Biochemist: The surface to be bound here poses a mixed chemical problem. Leucine, valine and phenylalanine side chains offer a greasy patch, but arginine, lysine, glutamate and aspartate sit close around it. A binder has to cover the nonpolar part without leaving charges poorly matched. The target is a helix-turn-helix domain-containing protein from Oscillospiraceae, and the binder is a nanobody, a single antibody domain that makes contact through three loops, CDR1 to CDR3. Residues are numbered sequentially along each chain as shown.
Target sequence: MNVNMLKGKIKENDMTQEDVANKIGLSLSRFNAKLNETGGAEFSLGEVRSMKKLFKLQPEQVDQIFFT
Starting nanobody: QVQLQESGGGTVQPGGSLKLSCSAAPEPGLTIKMMGWFRQAPGQEREFVAGIIPELDVQYYADSVKGRFTISRDNAMNAVYLQMNSVKAEDTAVYYCAADTTVIRIRSPESYDYWGQGTQVTVSS

The two are predicted to dock like this:
């Protein structure tokens, strides 16, 4: 996962990490664990789908952020 | 394991159209997360043509086929399709369906554990 690109998208949309966590159904601590890949934590495809909708990501951005 | 079978290959004239199908039969407990089409011409390496992540509703295409080919999936029939329009001589190849239970590097053949036997597409005048 490209963490810096994801953080950039959050900032571009004038959101905090907590705002995004709430929108996609996560606590902030759970979101941060997945963002930092703590203990191998990863976003689910459902959570990726929610972020794709929230940030209006194009297919190439989905690949570049989440599946590199 | 996942069983993949391609169909719909054949001979088509330049500028014509052809539709390839791939049926998938995963064993119980396996969920296909990404599928793709690859092709290999004689003396060439296997190259990416198109890929799909159905849960995300995203599709990817090689630059050489953008605007001409369309990948789609029929969830009710557990199948993936490649609609090939405006075909060219350079599209002649064996076309392979591929699938994986993870999503990573969708354009790379190394990311796919499951492959069909291939179907020949020949573009000739």
């Amino acid at each position: 996962m490209n963490v810096n690109m994801l953080k950039g998208k959050i900032k571009e949309n004038d959101m905090t990490q907590e705002d995004v966590a709430n929108k996609i159904g996560l606590s902030l601590s759970r979101f941060n664990a997945k963002l930092n890949e703590t203990g191998g934590a990863e976003f689910s495809l459902g959570e990726v789908r929610s972020m794709k909708k929230l940030f209006k990501l194009q297919p190439e951005q989905v690949d570049q952020i989440f599946f590199t | 394991q996942v069983q993949l079978q391609e169909s719909g290959g054949g001979t088509v004239q330049p500028g014509g159209s052809l539709k390839l199908s791939c049926s998938a039969a995963p064993e119980p407990g396996l969920t296909i997360k990404m599928m793709g089409w690859f092709r290999q011409a004689p003396g060439q390496e296997r190259e990416f043509v198109a890929g799909i992540i159905p849960e995300l509703d995203v599709q990817y295409y090689a630059d050489s086929v953008k605007g001409r080919f369309t990948i789609s999936r029929d969830n009710a029939m557990n199948a993936v399709y490649l609609q090939m329009n405006s075909v060219k001589a350079e599209d002649t190849a064996v076309y392979y369906c591929a699938a994986d239970t993870t999503v990573i590097r969708i354009r790379s053949p190394e990311s796919y554990d499951y492959w069909g036997q291939g179907t020949q597409v020949t573009v000739s005048s």
What holds the two together at the outset?

Structural biologist: Mostly CDR2. The binder's Leu56 is the most buried-looking contact, lying against the target's Leu45, Val48, Arg49 and Phe67. Beside it, binder Ile53 touches Phe67, Glu55 pairs with Arg49 and also meets Leu45, and Val58 rests on Lys52 and Pro59. Binder Tyr60 reaches Pro59, Glu60 and Asp63, and its side chain hydrogen-bonds to the backbone of Pro59. From CDR3, Val103 covers Leu45 and Phe67, Arg105 shares a backbone-to-backbone hydrogen bond with Phe67, and Arg107 forms a salt bridge with Glu60. All of this, like every effect discussed below, is computed from predicted structures and judged at the binding interface; none of it is measured.

Biochemist: Take the CDR2 valine over the target's Lys52 and Pro59. Does the p.Val58Gly variant bind the target less well than the best design so far, which for now is the starting one?

Structural biologist: Yes, far less well, by prediction. Val58 gives a small nonpolar surface to Lys52 and Pro59, and glycine has no side chain to replace it. The model no longer settles on a trustworthy way of docking, so there are no new contacts to read. Lost nonpolar contact is a likely reason. The starting design stands.

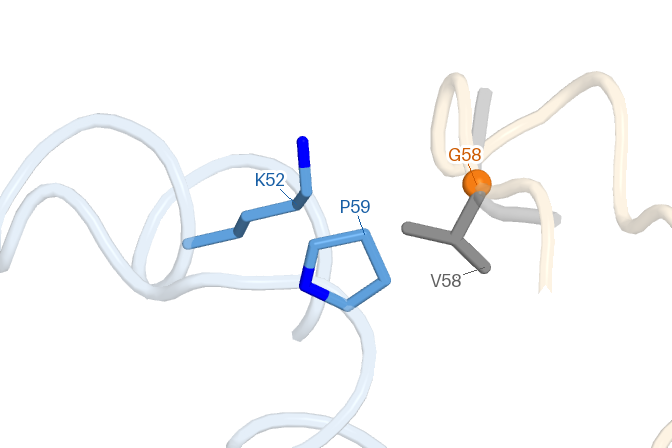
Close-up of p.Val58Gly, with the old side chain in gray, the new one in orange, and the target's Lys52 and Pro59 in blue. Only one of the repeated predictions is pictured each time, with dashes for its possible hydrogen bonds; some don't hold up in repeat predictions, and the text doesn't count them.

Biochemist: Next, the leucine at the centre of CDR2, which touches the target's Leu45, Val48, Arg49 and Phe67. Is predicted binding lost with p.Leu56Tyr?

Structural biologist: Yes, it declines sharply. Tyrosine is bulkier than leucine and carries a polar hydroxyl, which may suit this largely nonpolar spot poorly. The predicted complex has no dependable arrangement, so that remains an inference. The starting design is kept.

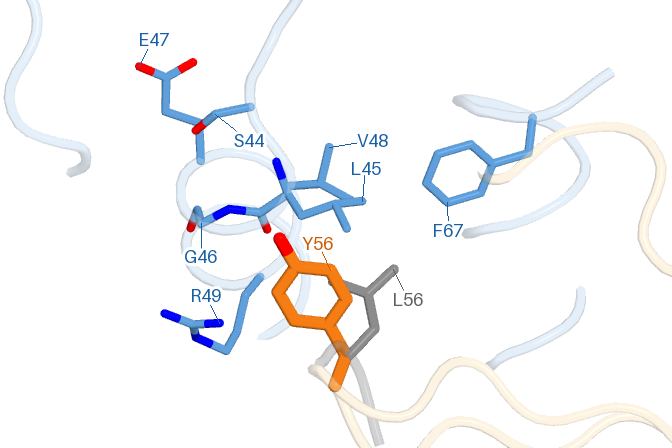
Close-up of p.Leu56Tyr, the variant laid onto the earlier design's pose, with target residues including Leu45, Val48, Arg49 and Phe67.

Biochemist: Phenylalanine would keep the ring and drop the hydroxyl. What happens to predicted affinity for the target when p.Leu56Phe is introduced into the binder instead?

Structural biologist: It falls, again by a wide margin. Polarity can't be the whole story, then, because phenylalanine is fully nonpolar. Its larger, flat ring may simply not fit where leucine meets Leu45, Val48, Arg49 and Phe67. The model doesn't commit to a binding mode, and Leu56 stays.

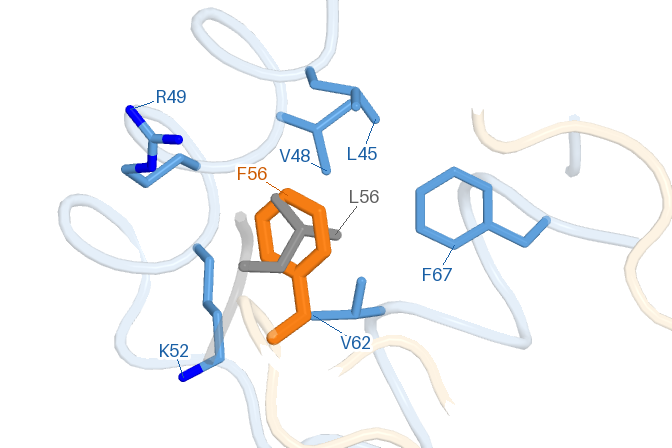
Close-up of p.Leu56Phe, with the target's Leu45, Val48, Arg49, Lys52, Val62 and Phe67.

Biochemist: Now the far end of CDR2, where the binder's Tyr60 sits by the target's Pro59, Glu60 and Asp63. Predict the direction in which p.Tyr60Trp shifts affinity for the target.

Structural biologist: Downward; predicted affinity drops by a large amount. Tryptophan keeps an aromatic surface but is bigger and lacks tyrosine's hydroxyl. Either difference could upset the fit around Pro59 and the hydrogen bond to its backbone. With no reliable docked structure, the two can't be told apart. The variant isn't carried forward.

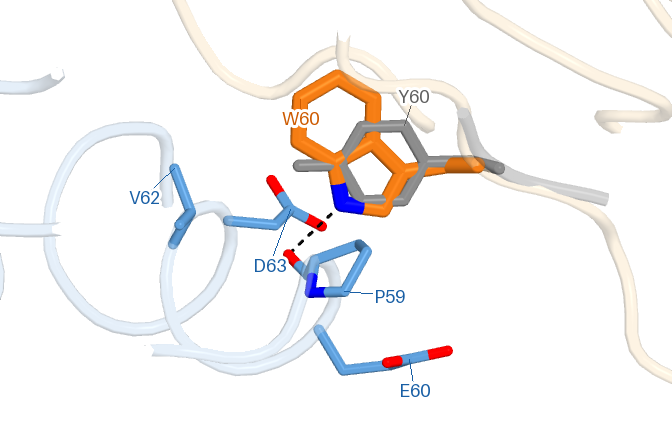
Close-up of p.Tyr60Trp, with the target's Pro59, Glu60, Val62 and Asp63.

Biochemist: Back to the central leucine, this time removing the side chain altogether. Does the p.Leu56Gly variant bind the target less well than the best design so far?

Structural biologist: Yes, much less well in the prediction. Glycine leaves nothing to cover Leu45, Val48, Arg49 and Phe67, so the loss of nonpolar contact is a reasonable explanation. Here too the computed complex is too uncertain to show what replaces those contacts. Leucine remains in place.

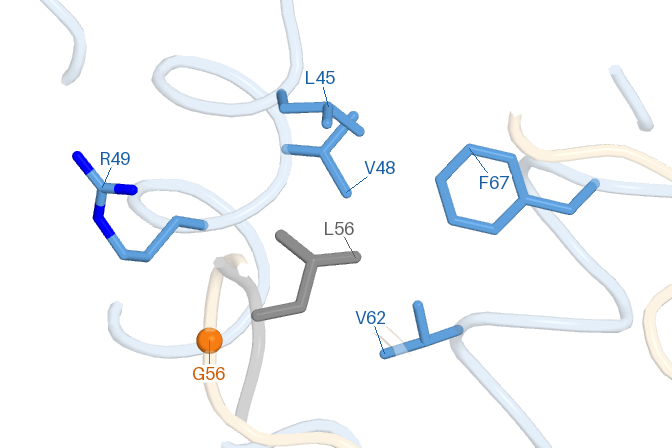
Close-up of p.Leu56Gly, the variant laid onto the earlier design's pose, with the target's Leu45, Val48, Arg49, Val62 and Phe67.

Biochemist: Methionine is a gentler test, since it is nonpolar and not far from leucine in size. Is predicted binding lost with p.Leu56Met?

Structural biologist: Yes, and the decline is as marked as a large one gets here. Methionine is longer, unbranched and more flexible, so the site may depend on leucine's particular shape as well as its greasiness. That is tentative, because the prediction offers no firm pose to check it against. The starting design still leads.

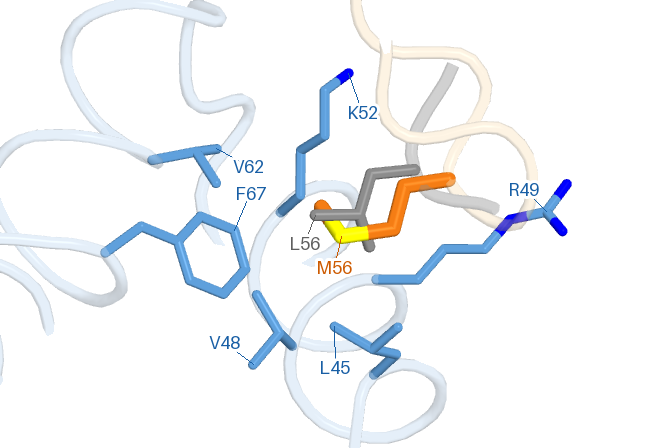
Close-up of p.Leu56Met, with the target's Leu45, Val48, Arg49, Lys52, Val62 and Phe67.

Biochemist: At the other CDR2 anchor, what happens to predicted affinity for the target when p.Tyr60Asp is introduced into the binder?

Structural biologist: It falls heavily. The aromatic ring that lay against Pro59 is gone, and a negative charge arrives in a neighbourhood that already holds the target's Glu60 and Asp63. Repulsion between like charges probably contributes, though the complex is not modelled with enough confidence to see it. Tyr60 is retained.

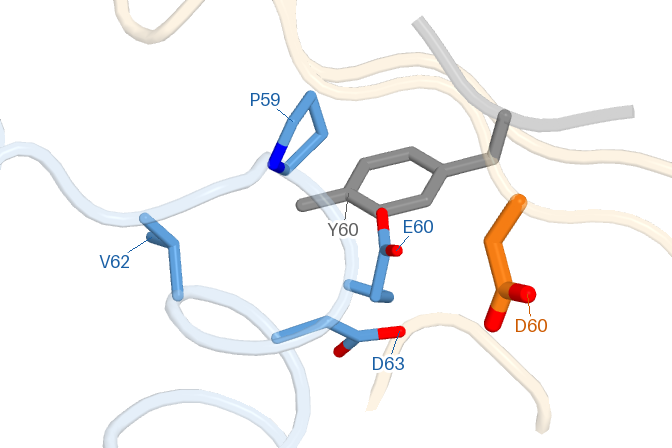
Close-up of p.Tyr60Asp, with the target's Pro59, Glu60, Val62 and Asp63.

Biochemist: CDR1 has hardly featured. Its Lys33 only grazes the target's Leu45. Predict the direction in which p.Lys33Asn shifts affinity for the target.

Structural biologist: Upward; predicted affinity rises, by a clear but not dramatic step. Asn33 now makes a proper contact with Leu45, where the lysine had only a fleeting one. A shorter, uncharged side chain is plausibly easier to place beside a leucine than a long, charged one. This variant becomes the best design so far, and Asn33 is carried forward.

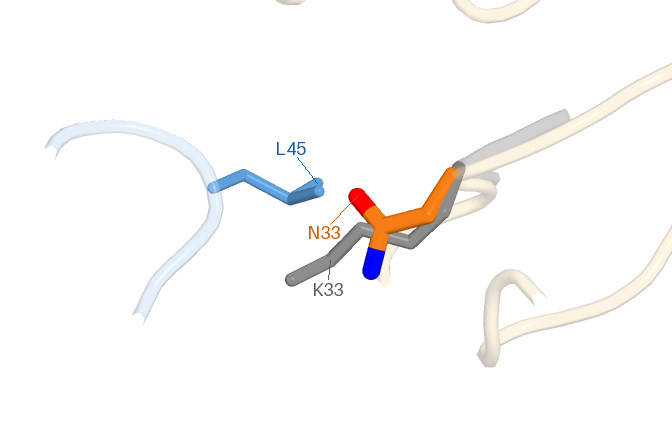
Close-up of p.Lys33Asn, with the target's Leu45.

Biochemist: With Asn33 in place, consider CDR3. Thr102 has no lasting contact with the target. Does the p.Thr102Arg variant bind less well than the best design so far?

Structural biologist: No, about equally well, as far as the prediction can tell. The arginine is long and positively charged, yet it finds no stable partner on the target either. A side chain that stays out of the interface before and after would be expected to matter little. The substitution is not adopted.

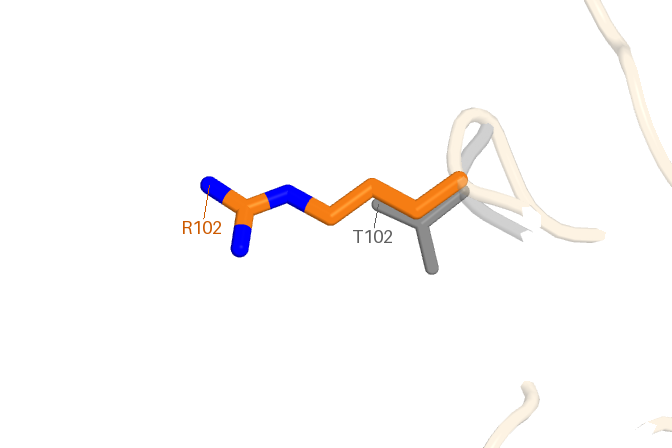
Close-up of p.Thr102Arg, with no target residue close enough to be drawn.

Biochemist: The binder's Ile53, in CDR2, lies against the target's Phe67. A tyrosine there might stack on that ring. Is predicted binding lost with p.Ile53Tyr?

Structural biologist: Yes, it declines severely. Aromatic stacking is an appealing idea, but the model yields no credible pose in which to look for it. Tyrosine is larger and more polar than isoleucine, and the space next to Phe67 may not accommodate that. Ile53 stays.

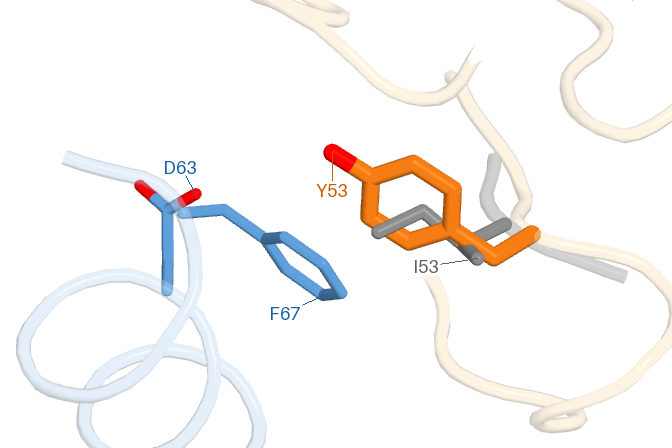
Close-up of p.Ile53Tyr, with the target's Asp63 and Phe67.

Biochemist: The p.Leu56Tyr substitution deserves a second look, now that the binder carries Asn33. What happens to predicted affinity for the target in this new setting?

Structural biologist: It falls, as steeply as before. The improved CDR1 contact with Leu45 doesn't rescue the tyrosine, and the docking is once more unresolved. The same inference holds: the bulk and polarity of tyrosine seem a poor replacement for leucine against Leu45, Val48, Arg49 and Phe67. The design with Asn33 remains in front.

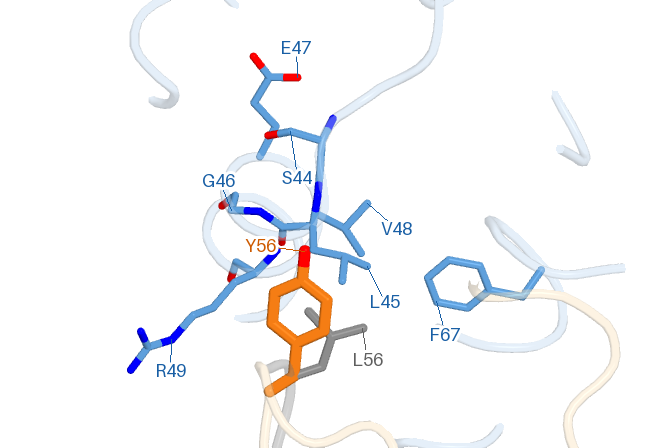
Close-up of p.Leu56Tyr, the variant laid onto the earlier design's pose, with target residues including Leu45, Val48, Arg49 and Phe67.

Biochemist: Phenylalanine at position 60 differs from tyrosine only by the hydroxyl, so it is a clean test of that group. Predict the direction in which p.Tyr60Phe shifts affinity for the target.

Structural biologist: Downward; predicted affinity drops by a large amount. This time the contacts can be read. Phe60 still touches the target's Pro59 and Asp63, but the hydrogen bond to the backbone of Pro59 disappears, along with the contact to Glu60. The ring alone is evidently not enough in the model, and the missing hydroxyl is the likely cause. Tyr60 is kept.

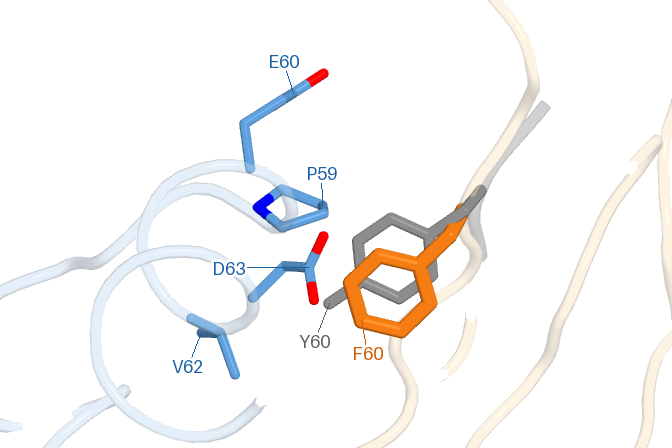
Close-up of p.Tyr60Phe, with the target's Pro59, Glu60, Val62 and Asp63.

Biochemist: Asp113 lies in CDR3, away from any lasting contact with the target. Does the p.Asp113Ala variant bind less well than the best design so far?

Structural biologist: No, it is predicted to bind better. The contacts don't say why: neither the aspartate nor the alanine touches the target steadily. The change removes a negative charge, but linking that to the gain would be guesswork. Ala113 joins Asn33 in the new best design so far.

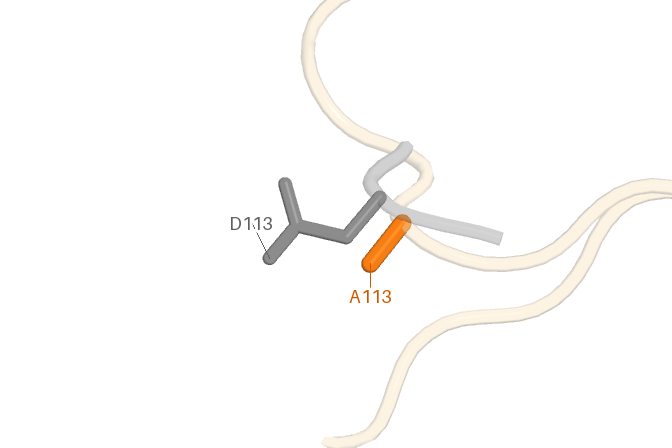
Close-up of p.Asp113Ala, with no target residue close enough to be drawn.

Biochemist: On that improved background, p.Tyr60Asp can be asked again. Is predicted binding lost?

Structural biologist: Yes, with another large decline, and here the model shows more. Asp60 ends up close to the target's Asp63, like charge against like, and the whole binder shifts. Leu56 and Val58 now reach Val62, and Asp57 touches Pro59. In exchange, Val58 leaves Lys52 and Pro59, and Arg105 loses its backbone hydrogen bond with Phe67. Charge repulsion fits this picture, as does the loss of tyrosine's own contacts. The substitution is dropped.

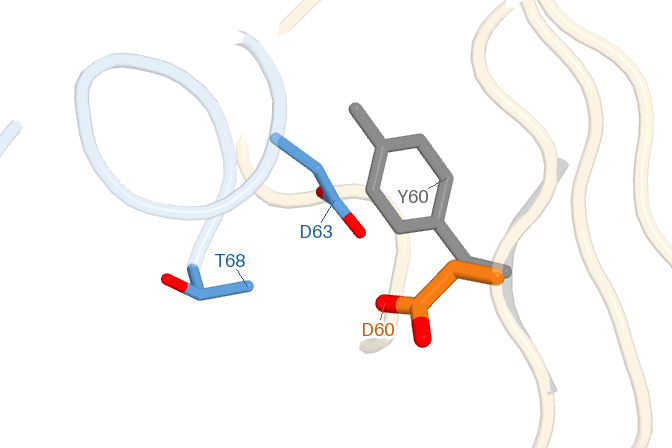
Close-up of p.Tyr60Asp, the old binder laid onto the new pose, with the target's Asp63 and Thr68.

Biochemist: In CDR3, Ile106 just brushes the target's Asp63. What happens to predicted affinity for the target when p.Ile106Leu is introduced into the binder?

Structural biologist: It falls, plainly though not drastically. Leucine has the same atoms as isoleucine in a different branching, and the faint contact with Asp63 vanishes. So slight a contact hardly accounts for the drop, and the rest of the interface offers no further clue. Ile106 stays.

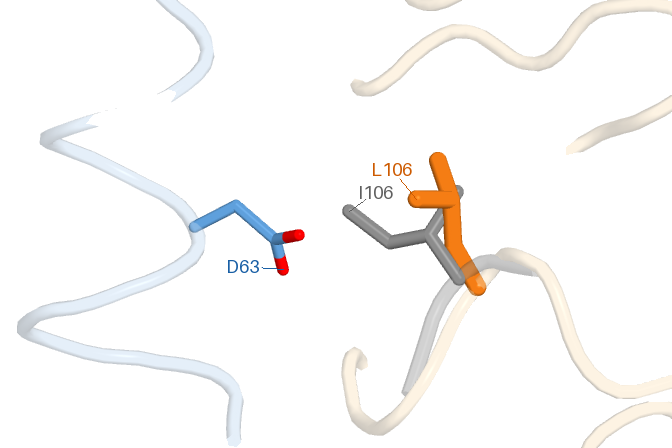
Close-up of p.Ile106Leu, with the target's Asp63.

Biochemist: Asp57 in CDR2 comes only marginally near the target's Lys52. Predict the direction in which p.Asp57Phe shifts affinity for the target.

Structural biologist: Neither direction; predicted affinity is roughly unchanged. Phe57 does gain a contact, lying against the target's Arg49, while the weak approach to Lys52 goes. An added contact is therefore not automatically an added benefit. Perhaps what is won at Arg49 is offset by giving up a negative charge near a lysine. The best design so far keeps Asp57.

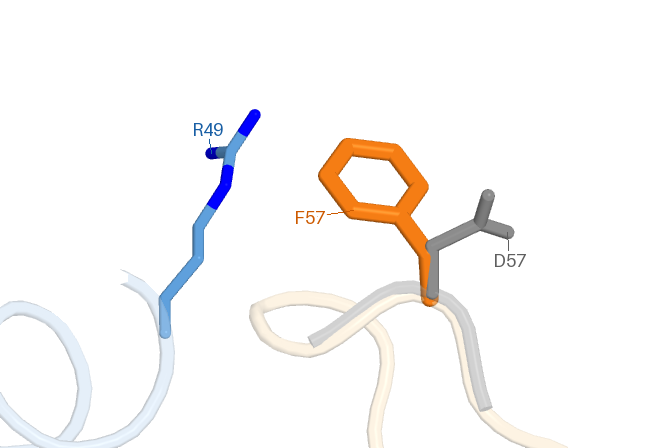
Close-up of p.Asp57Phe, with the target's Arg49.

Biochemist: The p.Ile53Tyr substitution also merits a repeat, with both Asn33 and Ala113 present. Does this variant bind less well than the best design so far?

Structural biologist: Yes, far less well in the prediction, matching the earlier result. Neither carried change makes room for tyrosine beside Phe67, and the complex again lacks a pose worth interpreting. Size and polarity remain the likeliest objections. Isoleucine is retained.

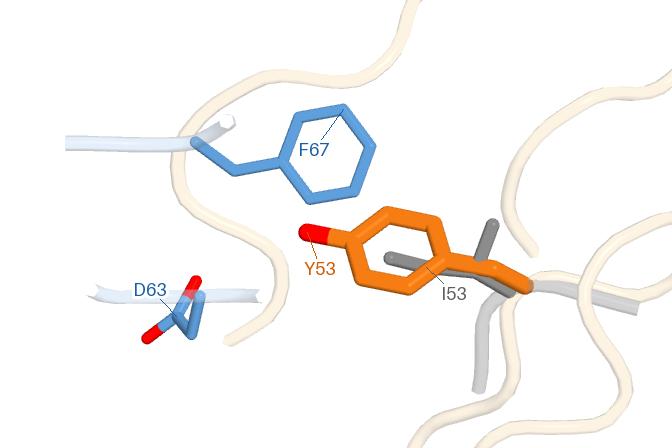
Close-up of p.Ile53Tyr, with the target's Asp63 and Phe67.

Biochemist: Finally for CDR2, the binder's Glu55 forms a salt bridge with the target's Arg49 and also touches Leu45. Is predicted binding lost with p.Glu55Phe, which gives up that charge pair?

Structural biologist: No, it's gained, by a clear step. Phe55 covers Leu45, Gly46 and Arg49, whereas Glu55 had Leu45 and the ion pair. Leu56 lets go of Leu45 but keeps its other partners. Broader contact from a large nonpolar ring plausibly outweighs the lost salt bridge. Phe55 is carried forward with Asn33 and Ala113.

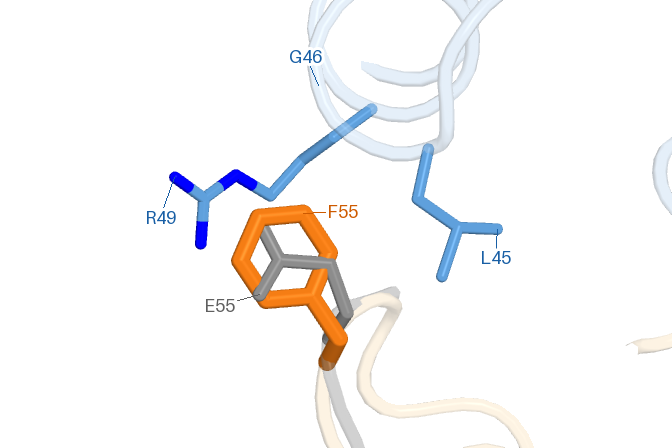
Close-up of p.Glu55Phe, with the target's Leu45, Gly46 and Arg49.

Biochemist: So which design is the overall best?

Structural biologist: The one that combines p.Lys33Asn/p.Asp113Ala/p.Glu55Phe. It is predicted to bind far better than the starting nanobody, and its modelled interface is confident.
Final nanobody: QVQLQESGGGTVQPGGSLKLSCSAAPEPGLTINMMGWFRQAPGQEREFVAGIIPFLDVQYYADSVKGRFTISRDNAMNAVYLQMNSVKAEDTAVYYCAADTTVIRIRSPESYAYWGQGTQVTVSS

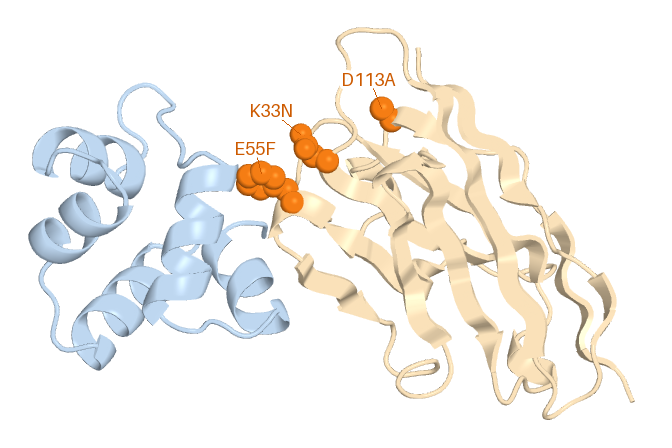
The whole final complex, with the target in pale blue, the binder in pale orange, and the side chains that differ from the start as orange spheres.

Biochemist: What, then, does this target want from a binder?

Structural biologist: The predictions favor a nonpolar CDR2 core with a precise fit. Position 56 calls for leucine: tyrosine, phenylalanine, methionine and glycine all cost a great deal. Position 53 prefers isoleucine over tyrosine against Phe67, and position 58 needs a real side chain, since glycine fails over Lys52 and Pro59. Position 60 wants tyrosine itself, for both its ring and its hydroxyl; phenylalanine, tryptophan and aspartate all fall well short, and a negative charge near Asp63 looks especially unwise.

Biochemist: And where is there room to improve?

Structural biologist: Around Leu45. A compact, uncharged asparagine at position 33 and a broad aromatic ring at position 55 are both predicted to help there, the latter even at the price of a salt bridge with Arg49. In CDR3, alanine at 113 helps for reasons the contacts don't reveal, while leucine at 106 is best avoided. Val103, Arg105 and Arg107 also contribute contacts, to Leu45, Phe67 and Glu60 among others, but with no substitutions tried there, their importance is only presumed. The broader lesson is to protect the closely fitted CDR2 residues, and to look for gains where the existing contact is weak or could cover more nonpolar surface.